Scientist: The target is cytochrome c from Candidatus Methylospira mobilis: MGLFNMDMGMGMHMEGDIARGEHVAISTCAACHGRYGISSSDTIPNLAGQQAMYLYGALTAYRDKVRHVQVMTDVASKLSERDIADVTAYYAHLPDRKW

The starting design is a 94-residue minibinder: SLHTVKLRLRRLPGDRVRVQVRVEDPDGKANNLDEVMPVSEVAQFPPEVRAHLEILLARARASGSGAPVERTPRLAVPLAIGPKDEVDDAAMAQ

Here is the predicted structure of the unmutated complex.
């Protein structure tokens, strides 16, 4: 058992494991967003290099049905809290595509 | 202080947009956003960013081509550059 780290600033957010997050990304996200967070479609956003807290907030908003894109809501509903922390940490650590 | 901010917007079917924001950071770490959202969410960006995105949206509508439109303003943009998270009102009520 560990103590909550909620008093560490803004910390309601779980620390993510990048190696575990890569596995989540490959199995759940990569078909649309790319294994490395660079999408091949103009209609699907890149995830690489976005802030982990932003990605986490967006994914939890889909899970909680605050944001409504059917495919993302379906995907997010199947992820555990740990999966969300892990996969968002993974994509956030990747280099972005400059434009 | 002011930052160079690259904004790109593309209209998508179903009254949606892809919005890309990149804050230029000489230290090599850039804050970026790349998101598909309903057009109505453009109004939820911070005012300085929102004004420019609304200009881009108007240009995209006038163009009709589906190509992205861009602006590169200099803004006093803080650390948070995305739209206001609607979850704040519901989730933070806990």
């Amino acid at each position: 058992m560990g103590l909550f780290n909620m008093d560490m600033g803004m910390g309601m957010h779980m620390e993510g494991d990048i190696a575990r997050g890569e596995h989540v990304a490959i199995s759940t996200c990569a078909a649309c967003h790319g294994r490395y967070g660079i999408s091949s479609s103009d209609t699907i956003p890149n995830l690489a290099g976005q802030q982990a807290m932003y990605l986490y907030g967006a994914l939890t908003a889909y899970r909680d049905k605050v944001r409504h894109v059917q495919v993302m809501t379906d995907v997010a509903s199947k992820l555990s809290e740990r999966d969300i922390a892990d996969v968002t940490a993974y994509y956030a650590h990747l280099p972005d595509r400059k434009w | 202080s002011l930052h160079t901010v690259k904004l790109r917007l593309r209209r998508l079917p179903g009254d949606r947009v892809r919005v890309q924001v990149r804050v230029e950071d000489p230290d090599g770490k850039a804050n970026n956003l790349d998101e598909v959202m309903p057009v109505s969410e453009v109004a939820q960006f911070p005012p300085e960013v929102r004004a420019h995105l609304e200009i881009l949206l108007a240009r995209a509508r006038a163009s009709g081509s589906g190509a992205p439109v861009e602006r590169t303003p200099r803004l006093a943009v803080p650390l948070a550059i995305g739209p206001k998270d609607e979850v704040d009102d519901a989730a933070m009520a806990q």

How does it sit on the target?

Colleague: It uses three strands. From the first two, binder Lys6, Arg8, Gln20 and Arg22 gather around target Trp99, while binder Arg10, Leu12 and Arg18 meet the target loop at Asp42 and Thr43. Binder residues 31 to 36, on the third, run past target Pro45, Asn46, Gln50, Gln51, Tyr54 and Arg67. Every structure and binding outcome here is computed, not measured.

Scientist: The first round is p.Arg18Leu, on the binder's second strand. The arginine lies against target Asp42 and hydrogen-bonds to its backbone. Does binding survive the replacement intact?

Colleague: No, it is predicted to weaken greatly, and the binder cannot be placed reliably. Leucine has neither a side-chain hydrogen-bond donor nor a positive charge, and this acidic spot may need them. The starting design remains the parent sequence, the best so far, on which the next round builds.

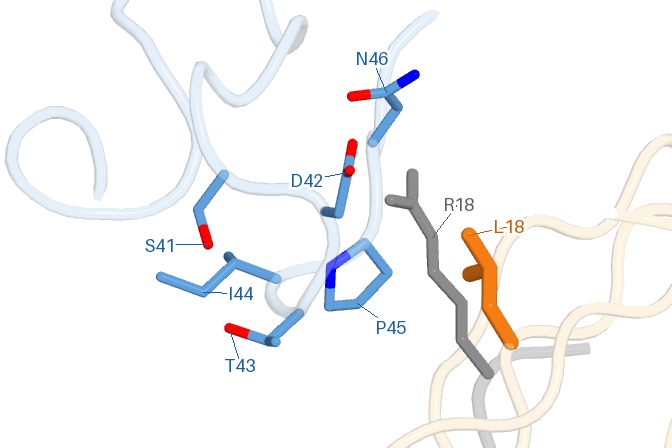
Binder p.Arg18Leu near target Asp42, Thr43 and Ile44, with the old side chain gray, the new one orange and target residues blue. Here and below, any dashes link polar atoms that lie close in one sampled model; the discussion ignores those that don't recur across predictions.

Scientist: Binder Leu12, on the first strand, rests against target Thr43. Is binding better after p.Leu12His, or not?

Colleague: It's predicted to be worse, so leucine stays. There is no dependable structure to inspect, but a polar ring may suit the threonine's methyl group less well than leucine does.

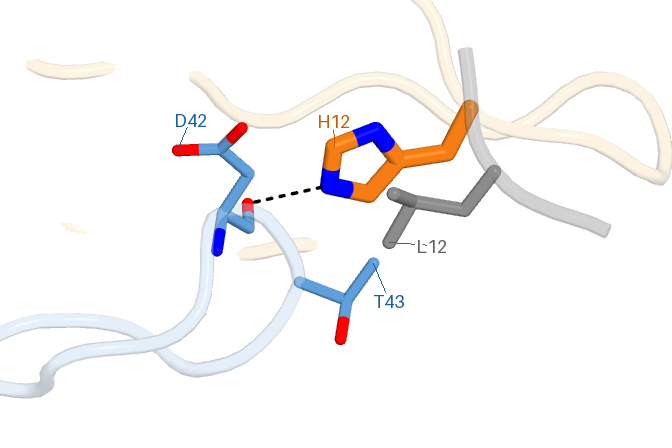
Binder p.Leu12His beside target Asp42 and Thr43.

Scientist: Next come p.Arg18Lys, at the contact with target Asp42, and p.Asn32Gln. Binder Asn32 touches target Gln50 and hydrogen-bonds to its backbone and to target Asp96. True or false: compared with the parent sequence, the pair changes binding very little.

Colleague: False; predicted binding deteriorates sharply, with no trustworthy placement, and both are dropped. Lysine keeps the charge and glutamine the amide, so exact reach and geometry may matter, though either replacement could be responsible.

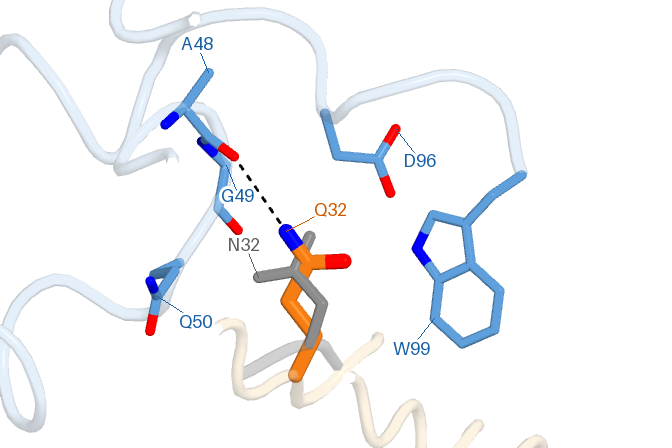
Binder p.Asn32Gln near target Gly49, Gln50 and Asp96.

Scientist: Binder Gly82 sits in a loop and makes no lasting target contact. Does binding survive p.Gly82Phe intact?

Colleague: Yes, and it is predicted to improve, so Phe82 joins the parent sequence. The binder shifts, and the new ring lies against target Gln51 and the helix residue Tyr54. It probably buries surface that glycine cannot reach.

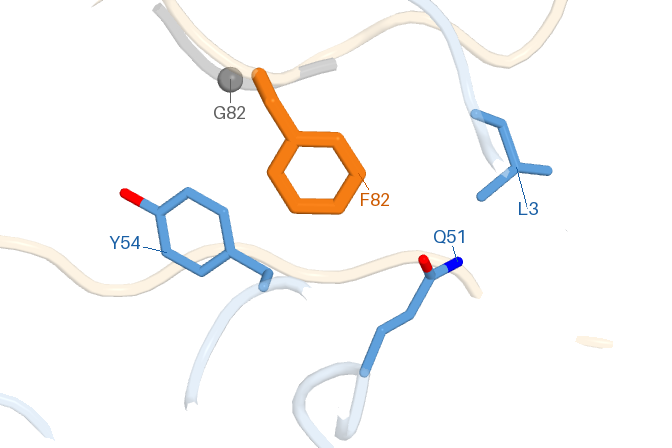
Binder p.Gly82Phe with target Leu3, Gln51 and Tyr54.

Scientist: Binder Asn32 now touches target Gln50 and hydrogen-bonds to the backbone of target Gly49, while binder loop residue Asp88 has no regular partner. Is binding better after p.Asn32Asp with p.Asp88Glu, or not?

Colleague: It's far worse in the prediction, which finds no convincing arrangement, and neither is kept. A negative charge near target Asp96 may be repelled, though the pairing leaves that uncertain.

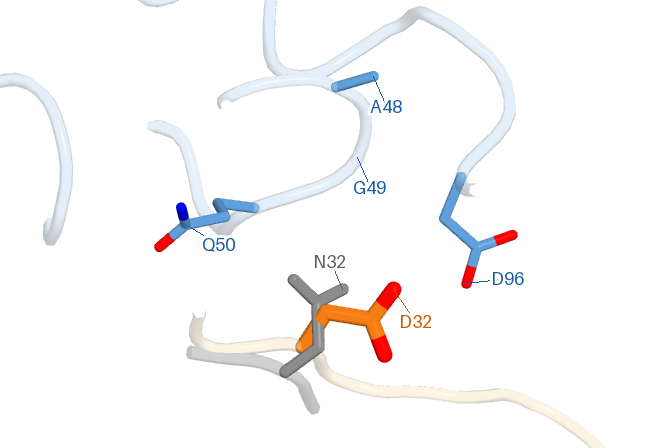
Binder p.Asn32Asp near target Gly49, Gln50 and Asp96.

Scientist: Binder Leu79 is a loop residue without a stable target contact. True or false: p.Leu79Val changes binding very little.

Colleague: True, as modelled, and the parent sequence stands. Valine finds no partner either. The binder moves and its Val36 leaves target Pro45, at no evident cost.

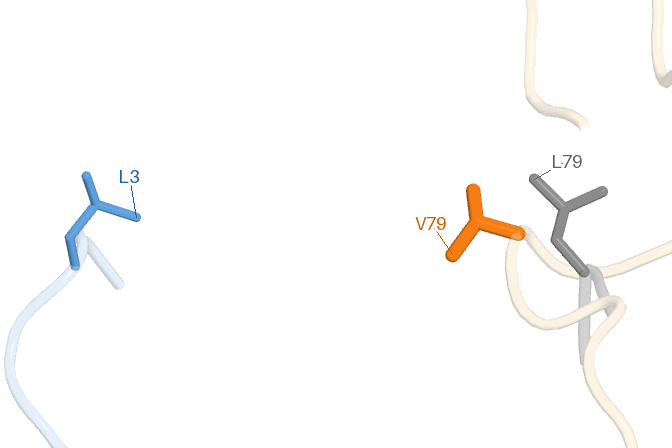
Binder p.Leu79Val with target Leu3.

Scientist: Binder Leu33, on the third strand, leans on target Tyr54. Does binding survive p.Leu33Pro intact?

Colleague: No, predicted binding weakens, so leucine stays. Proline only grazes target Gln50. As the binder shifts, its Asn31 gains contacts with target Gln51, but its Lys6 loses a hydrogen bond to target Trp99 and its Arg18 no longer rests on target Asp42. Losing the tyrosine contact probably hurts, and proline, lacking a backbone NH, may also distort the strand.

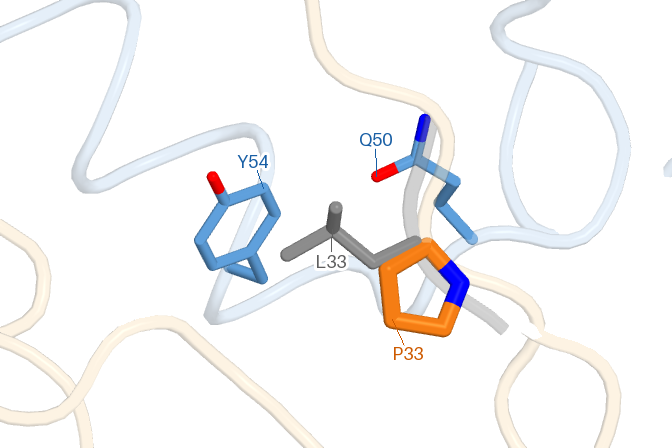
Binder p.Leu33Pro beside target Gln50 and Tyr54.

Scientist: Binder Lys6 lies along target Trp99 and hydrogen-bonds to its backbone, while binder Val21, on the second strand, just brushes it. Is binding better after p.Lys6Arg with p.Val21Gly, or not?

Colleague: It's computed to be worse, and both are discarded. Each new residue keeps its predecessor's contacts, although a shift brings binder Pro83 onto target Tyr54 and loosens binder Arg10 against target Asp42. Glycine may destabilize the strand, but its effect cannot be separated from the arginine's.

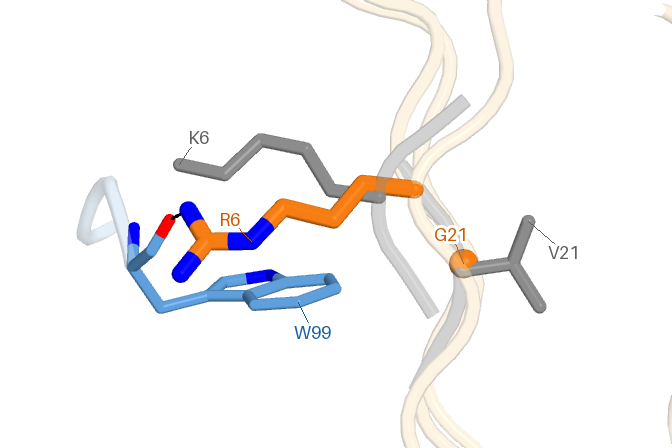
Binder p.Lys6Arg and p.Val21Gly around target Trp99.

Scientist: Binder Arg16, also on the second strand, skims target Val69. True or false: p.Arg16Lys makes little difference to binding.

Colleague: True, by the prediction, so the parent sequence is unchanged. Despite a shift, lysine keeps the charge and the glancing contact, which probably contributes little.

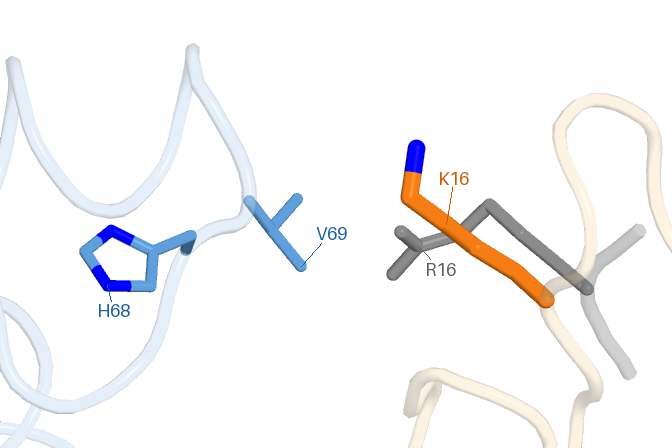
Binder p.Arg16Lys near target His68 and Val69.

Scientist: This round pairs p.Lys29Arg, at a binder loop position with no regular partner, with p.Asn32Leu, where asparagine bonds to the target's Gly49 backbone and touches its Gln50. Does binding survive intact?

Colleague: Yes, and modelled binding improves, so both enter the parent sequence. The binder resettles, with Leu32 against target Gly49, Gln50 and Asp96 and its own backbone hydrogen-bonded to that glutamine. Binder Arg29 finds no partner. The leucine's close, uncharged fit is therefore the likelier cause, though it isn't tested alone.

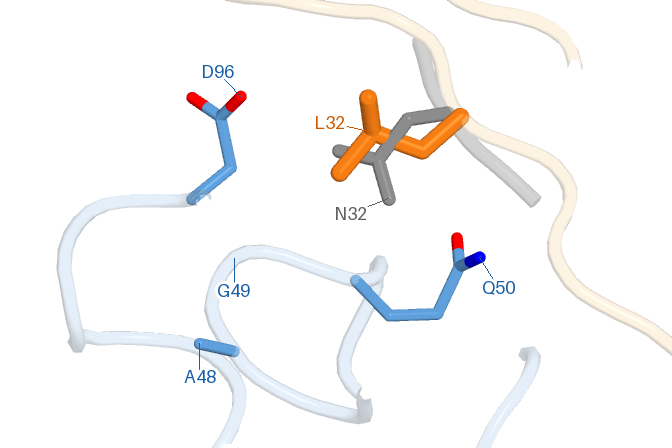
Binder p.Asn32Leu among target Gly49, Gln50 and Asp96.

Scientist: Binder Arg8, on the first strand, lies against target Trp99. Is binding better after p.Arg8Ile, or not?

Colleague: It's expected to be worse, and arginine stays. Isoleucine still touches the tryptophan, but the binder shifts and its Arg18 loses a hydrogen bond to the backbone of target Ile44. Arginine's long, flat, charged side chain may suit an aromatic ring better than a short, branched one.

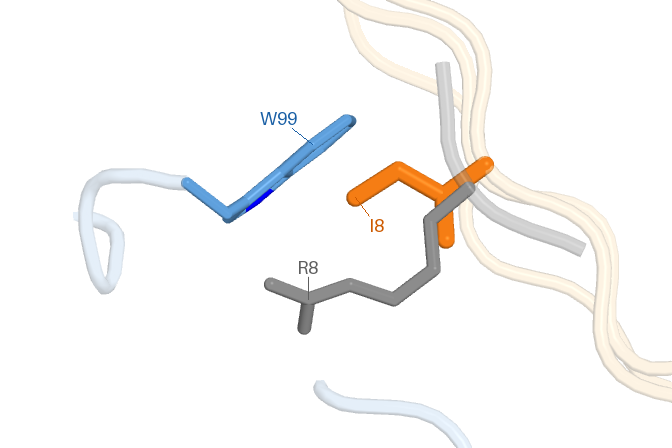
Binder p.Arg8Ile beside target Trp99.

Scientist: Binder Phe82 currently rests on target Tyr54. True or false: reverting it with p.Phe82Gly changes binding very little.

Colleague: False; computed binding deteriorates, so phenylalanine remains. The binder shifts, and glycine holds no contact. Adding and removing the ring give matching answers, which supports the value of its contact with the tyrosine.

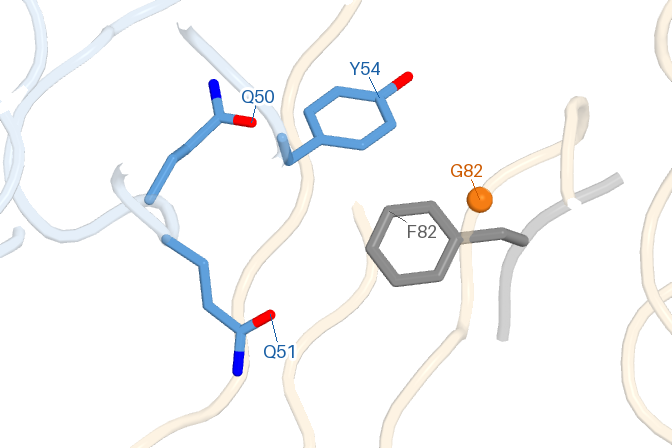
Binder p.Phe82Gly with target Gln50, Gln51 and Tyr54.

Scientist: Binder Ala90, in a loop, has no persistent target contact. Does binding survive p.Ala90Leu intact?

Colleague: Yes, intact, but with no predicted gain it isn't carried forward. Leucine finds nothing to hold. The bond from binder Arg18 to target Ile44 disappears here too, suggesting that it matters little.

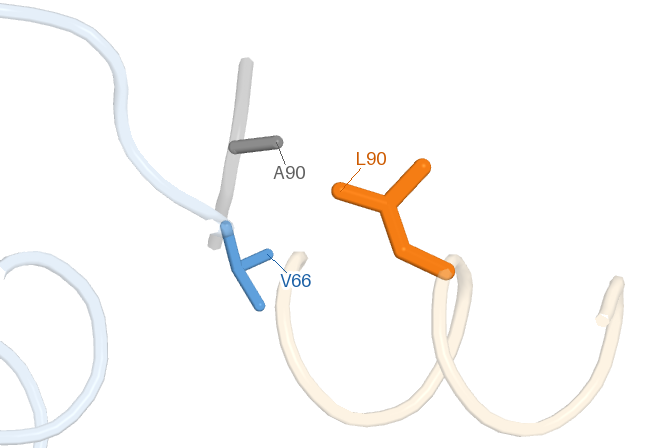
Binder p.Ala90Leu near target Val66, with the old binder laid onto the new pose.

Scientist: Binder Lys6 still holds target Trp99, which neighboring binder Leu7 scarcely reaches. Is binding better after p.Lys6Asn with p.Leu7Ala, or not?

Colleague: It's predicted to be worse, and neither is kept. The binder shifts, but the same contacts persist, hydrogen bond included, so they don't explain the result. Smaller side chains might cover the tryptophan less fully or support the fold less well.

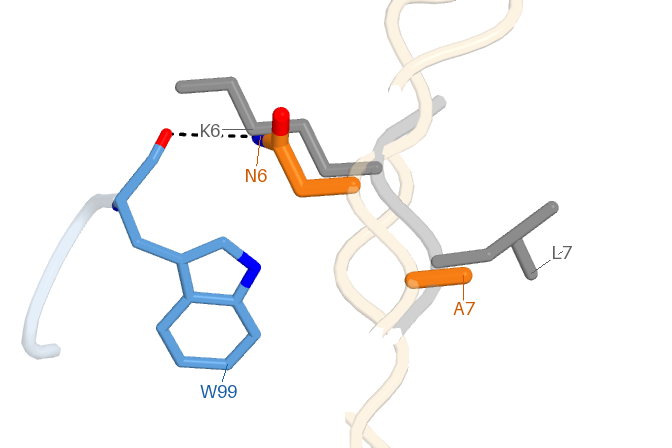
Binder p.Lys6Asn and p.Leu7Ala beside target Trp99.

Scientist: Binder Glu35, on the third strand, hydrogen-bonds to target Tyr54 and forms a salt bridge with target Arg67. True or false: p.Glu35Asp changes binding very little.

Colleague: False; predicted binding improves, and Asp35 joins the parent sequence. It keeps both interactions and also nestles against the tyrosine, while the binder shifts and its Arg18 again lets go of target Ile44. The shorter side chain probably allows a closer fit with the same charge pairing.

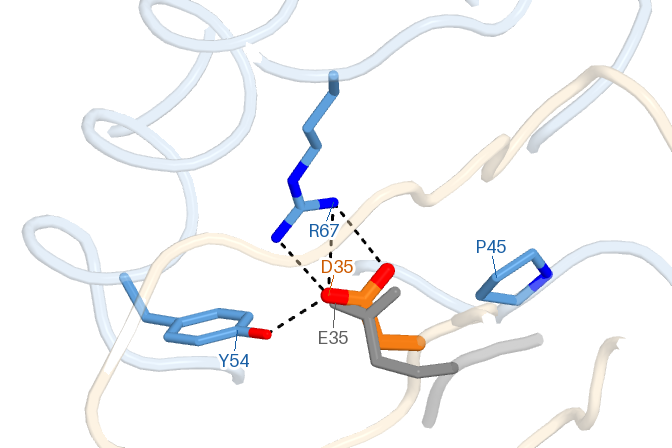
Binder p.Glu35Asp with target Pro45, Tyr54 and Arg67.

Scientist: Binder Asp27 lies in a loop, clear of the target. Does binding survive p.Asp27Ser intact?

Colleague: Yes, it is modelled as about the same, and the parent sequence stands. Serine makes no contact either, so this charge seems unimportant to the interface.

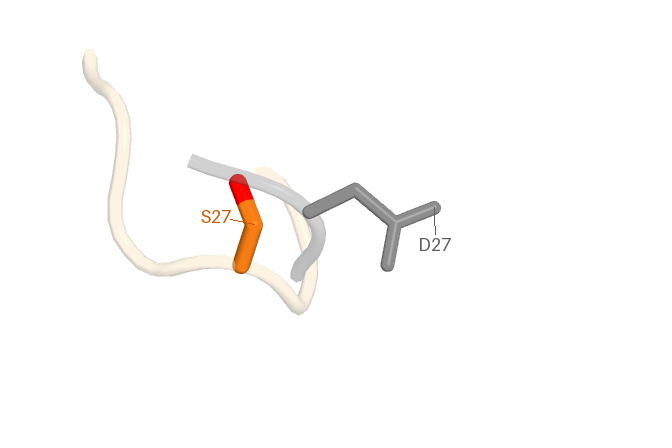
Binder p.Asp27Ser, with no target residue close enough to draw.

Scientist: Binder Asp34 touches target Pro45 and Asn46, hydrogen-bonds to the latter's backbone, and uses its own backbone to bond to target Gln50. Binder Val21 brushes target Trp99. Is binding better after p.Val21Ile with p.Asp34Glu, or not?

Colleague: It's predicted to be far worse, so both are dropped. Both positions keep their contacts, while binder Arg18 trades its hydrogen bond to the target Asp42 backbone for a salt bridge as the binder shifts. That hardly explains so large a loss. The longer glutamate may strain the fit, or isoleucine may crowd the fold.

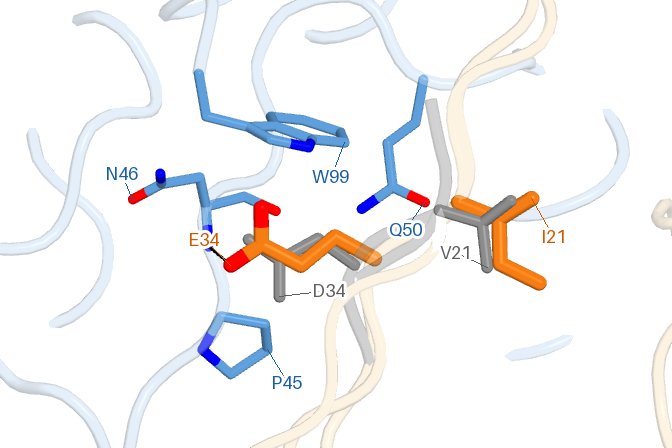
Binder p.Asp34Glu and p.Val21Ile with target Pro45, Asn46, Gln50 and Trp99.

Scientist: Now p.Asp34Phe replaces that same aspartate, alongside p.Ala90Val at the unengaged loop position. True or false: together they change binding very little.

Colleague: False; modelled binding deteriorates greatly, and neither is kept. Phenylalanine touches target Asn46, Leu47, Gly49 and Gln50, but gives up the hydrogen bond to Asn46 and the contact with Pro45. Binder Val90 reaches target Met53, and binder Val36 meets target Thr43. However, binder Lys6 and Asn31 lose their hydrogen bonds, and binder Arg10 loosens against target Asp42. The bulky ring plausibly pushes the interface out of alignment.

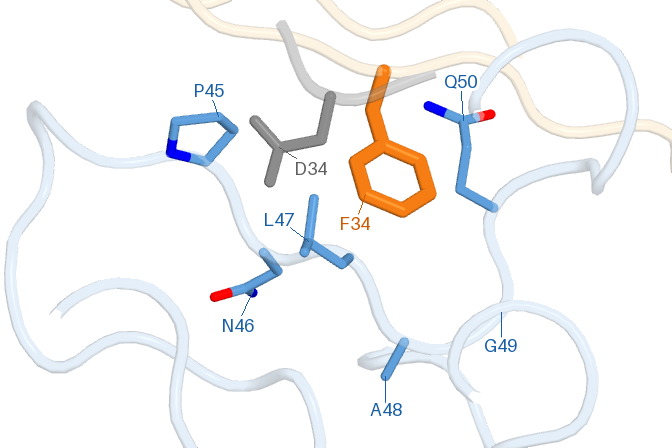
Binder p.Asp34Phe among target Asn46, Leu47, Gly49 and Gln50.

Scientist: Neither binder Pro38, on the third strand, nor binder Lys84, in a loop, holds a target contact. Does binding survive p.Pro38Ala with p.Lys84Gln intact?

Colleague: Yes, and it is predicted to improve, so both are kept. The binder shifts, but neither new residue engages the target, so the contacts offer no explanation. A more relaxed strand or the reduced positive charge might help indirectly.

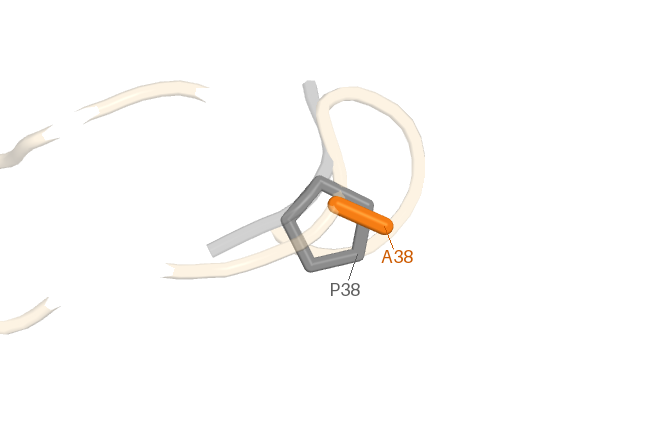
Binder p.Pro38Ala, with no target residue close enough to draw.

Scientist: Which design comes out best overall?

Colleague: The one carrying p.Lys29Arg, p.Asn32Leu, p.Glu35Asp, p.Pro38Ala, p.Gly82Phe and p.Lys84Gln. It is predicted to bind far better than the start, with a confidently modelled interface.

Its sequence is: SLHTVKLRLRRLPGDRVRVQVRVEDPDGRANLLDDVMAVSEVAQFPPEVRAHLEILLARARASGSGAPVERTPRLAVPLAIFPQDEVDDAAMAQ

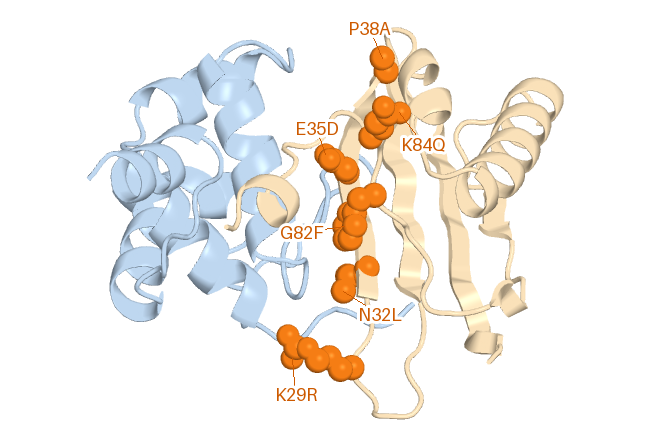
The whole final complex, with the target pale blue, the binder pale orange and side chains that differ from the start as orange spheres.

Scientist: So what does this target want from a binder?

Colleague: The predictions favor a closely fitted third strand. On the binder, that means leucine at 32 against target Gly49, Gln50 and Asp96, leucine at 33 against target Tyr54, aspartate at 34 for the target's Asn46 backbone, and aspartate at 35 for target Tyr54 and Arg67. An aromatic ring at binder position 82 adds to the cover on that tyrosine. Binder Phe82 and Asp35 are the best-supported gains, because each is tested alone.

On the other strands, they favor long, positive side chains: binder Lys6, Arg8 and Arg22 around target Trp99, and binder Arg10 and Arg18 at target Asp42, with nonpolar binder Leu12 beside target Thr43.

They argue against proline at binder position 33, histidine at 12, and swapping the arginines at 8 or 18 for shorter hydrophobic residues. Less certainly, since those replacements come in pairs, they discourage a negative charge at 32, a larger side chain at 34, lysine at 18, and trimming the strand residues at 6, 7 and 21.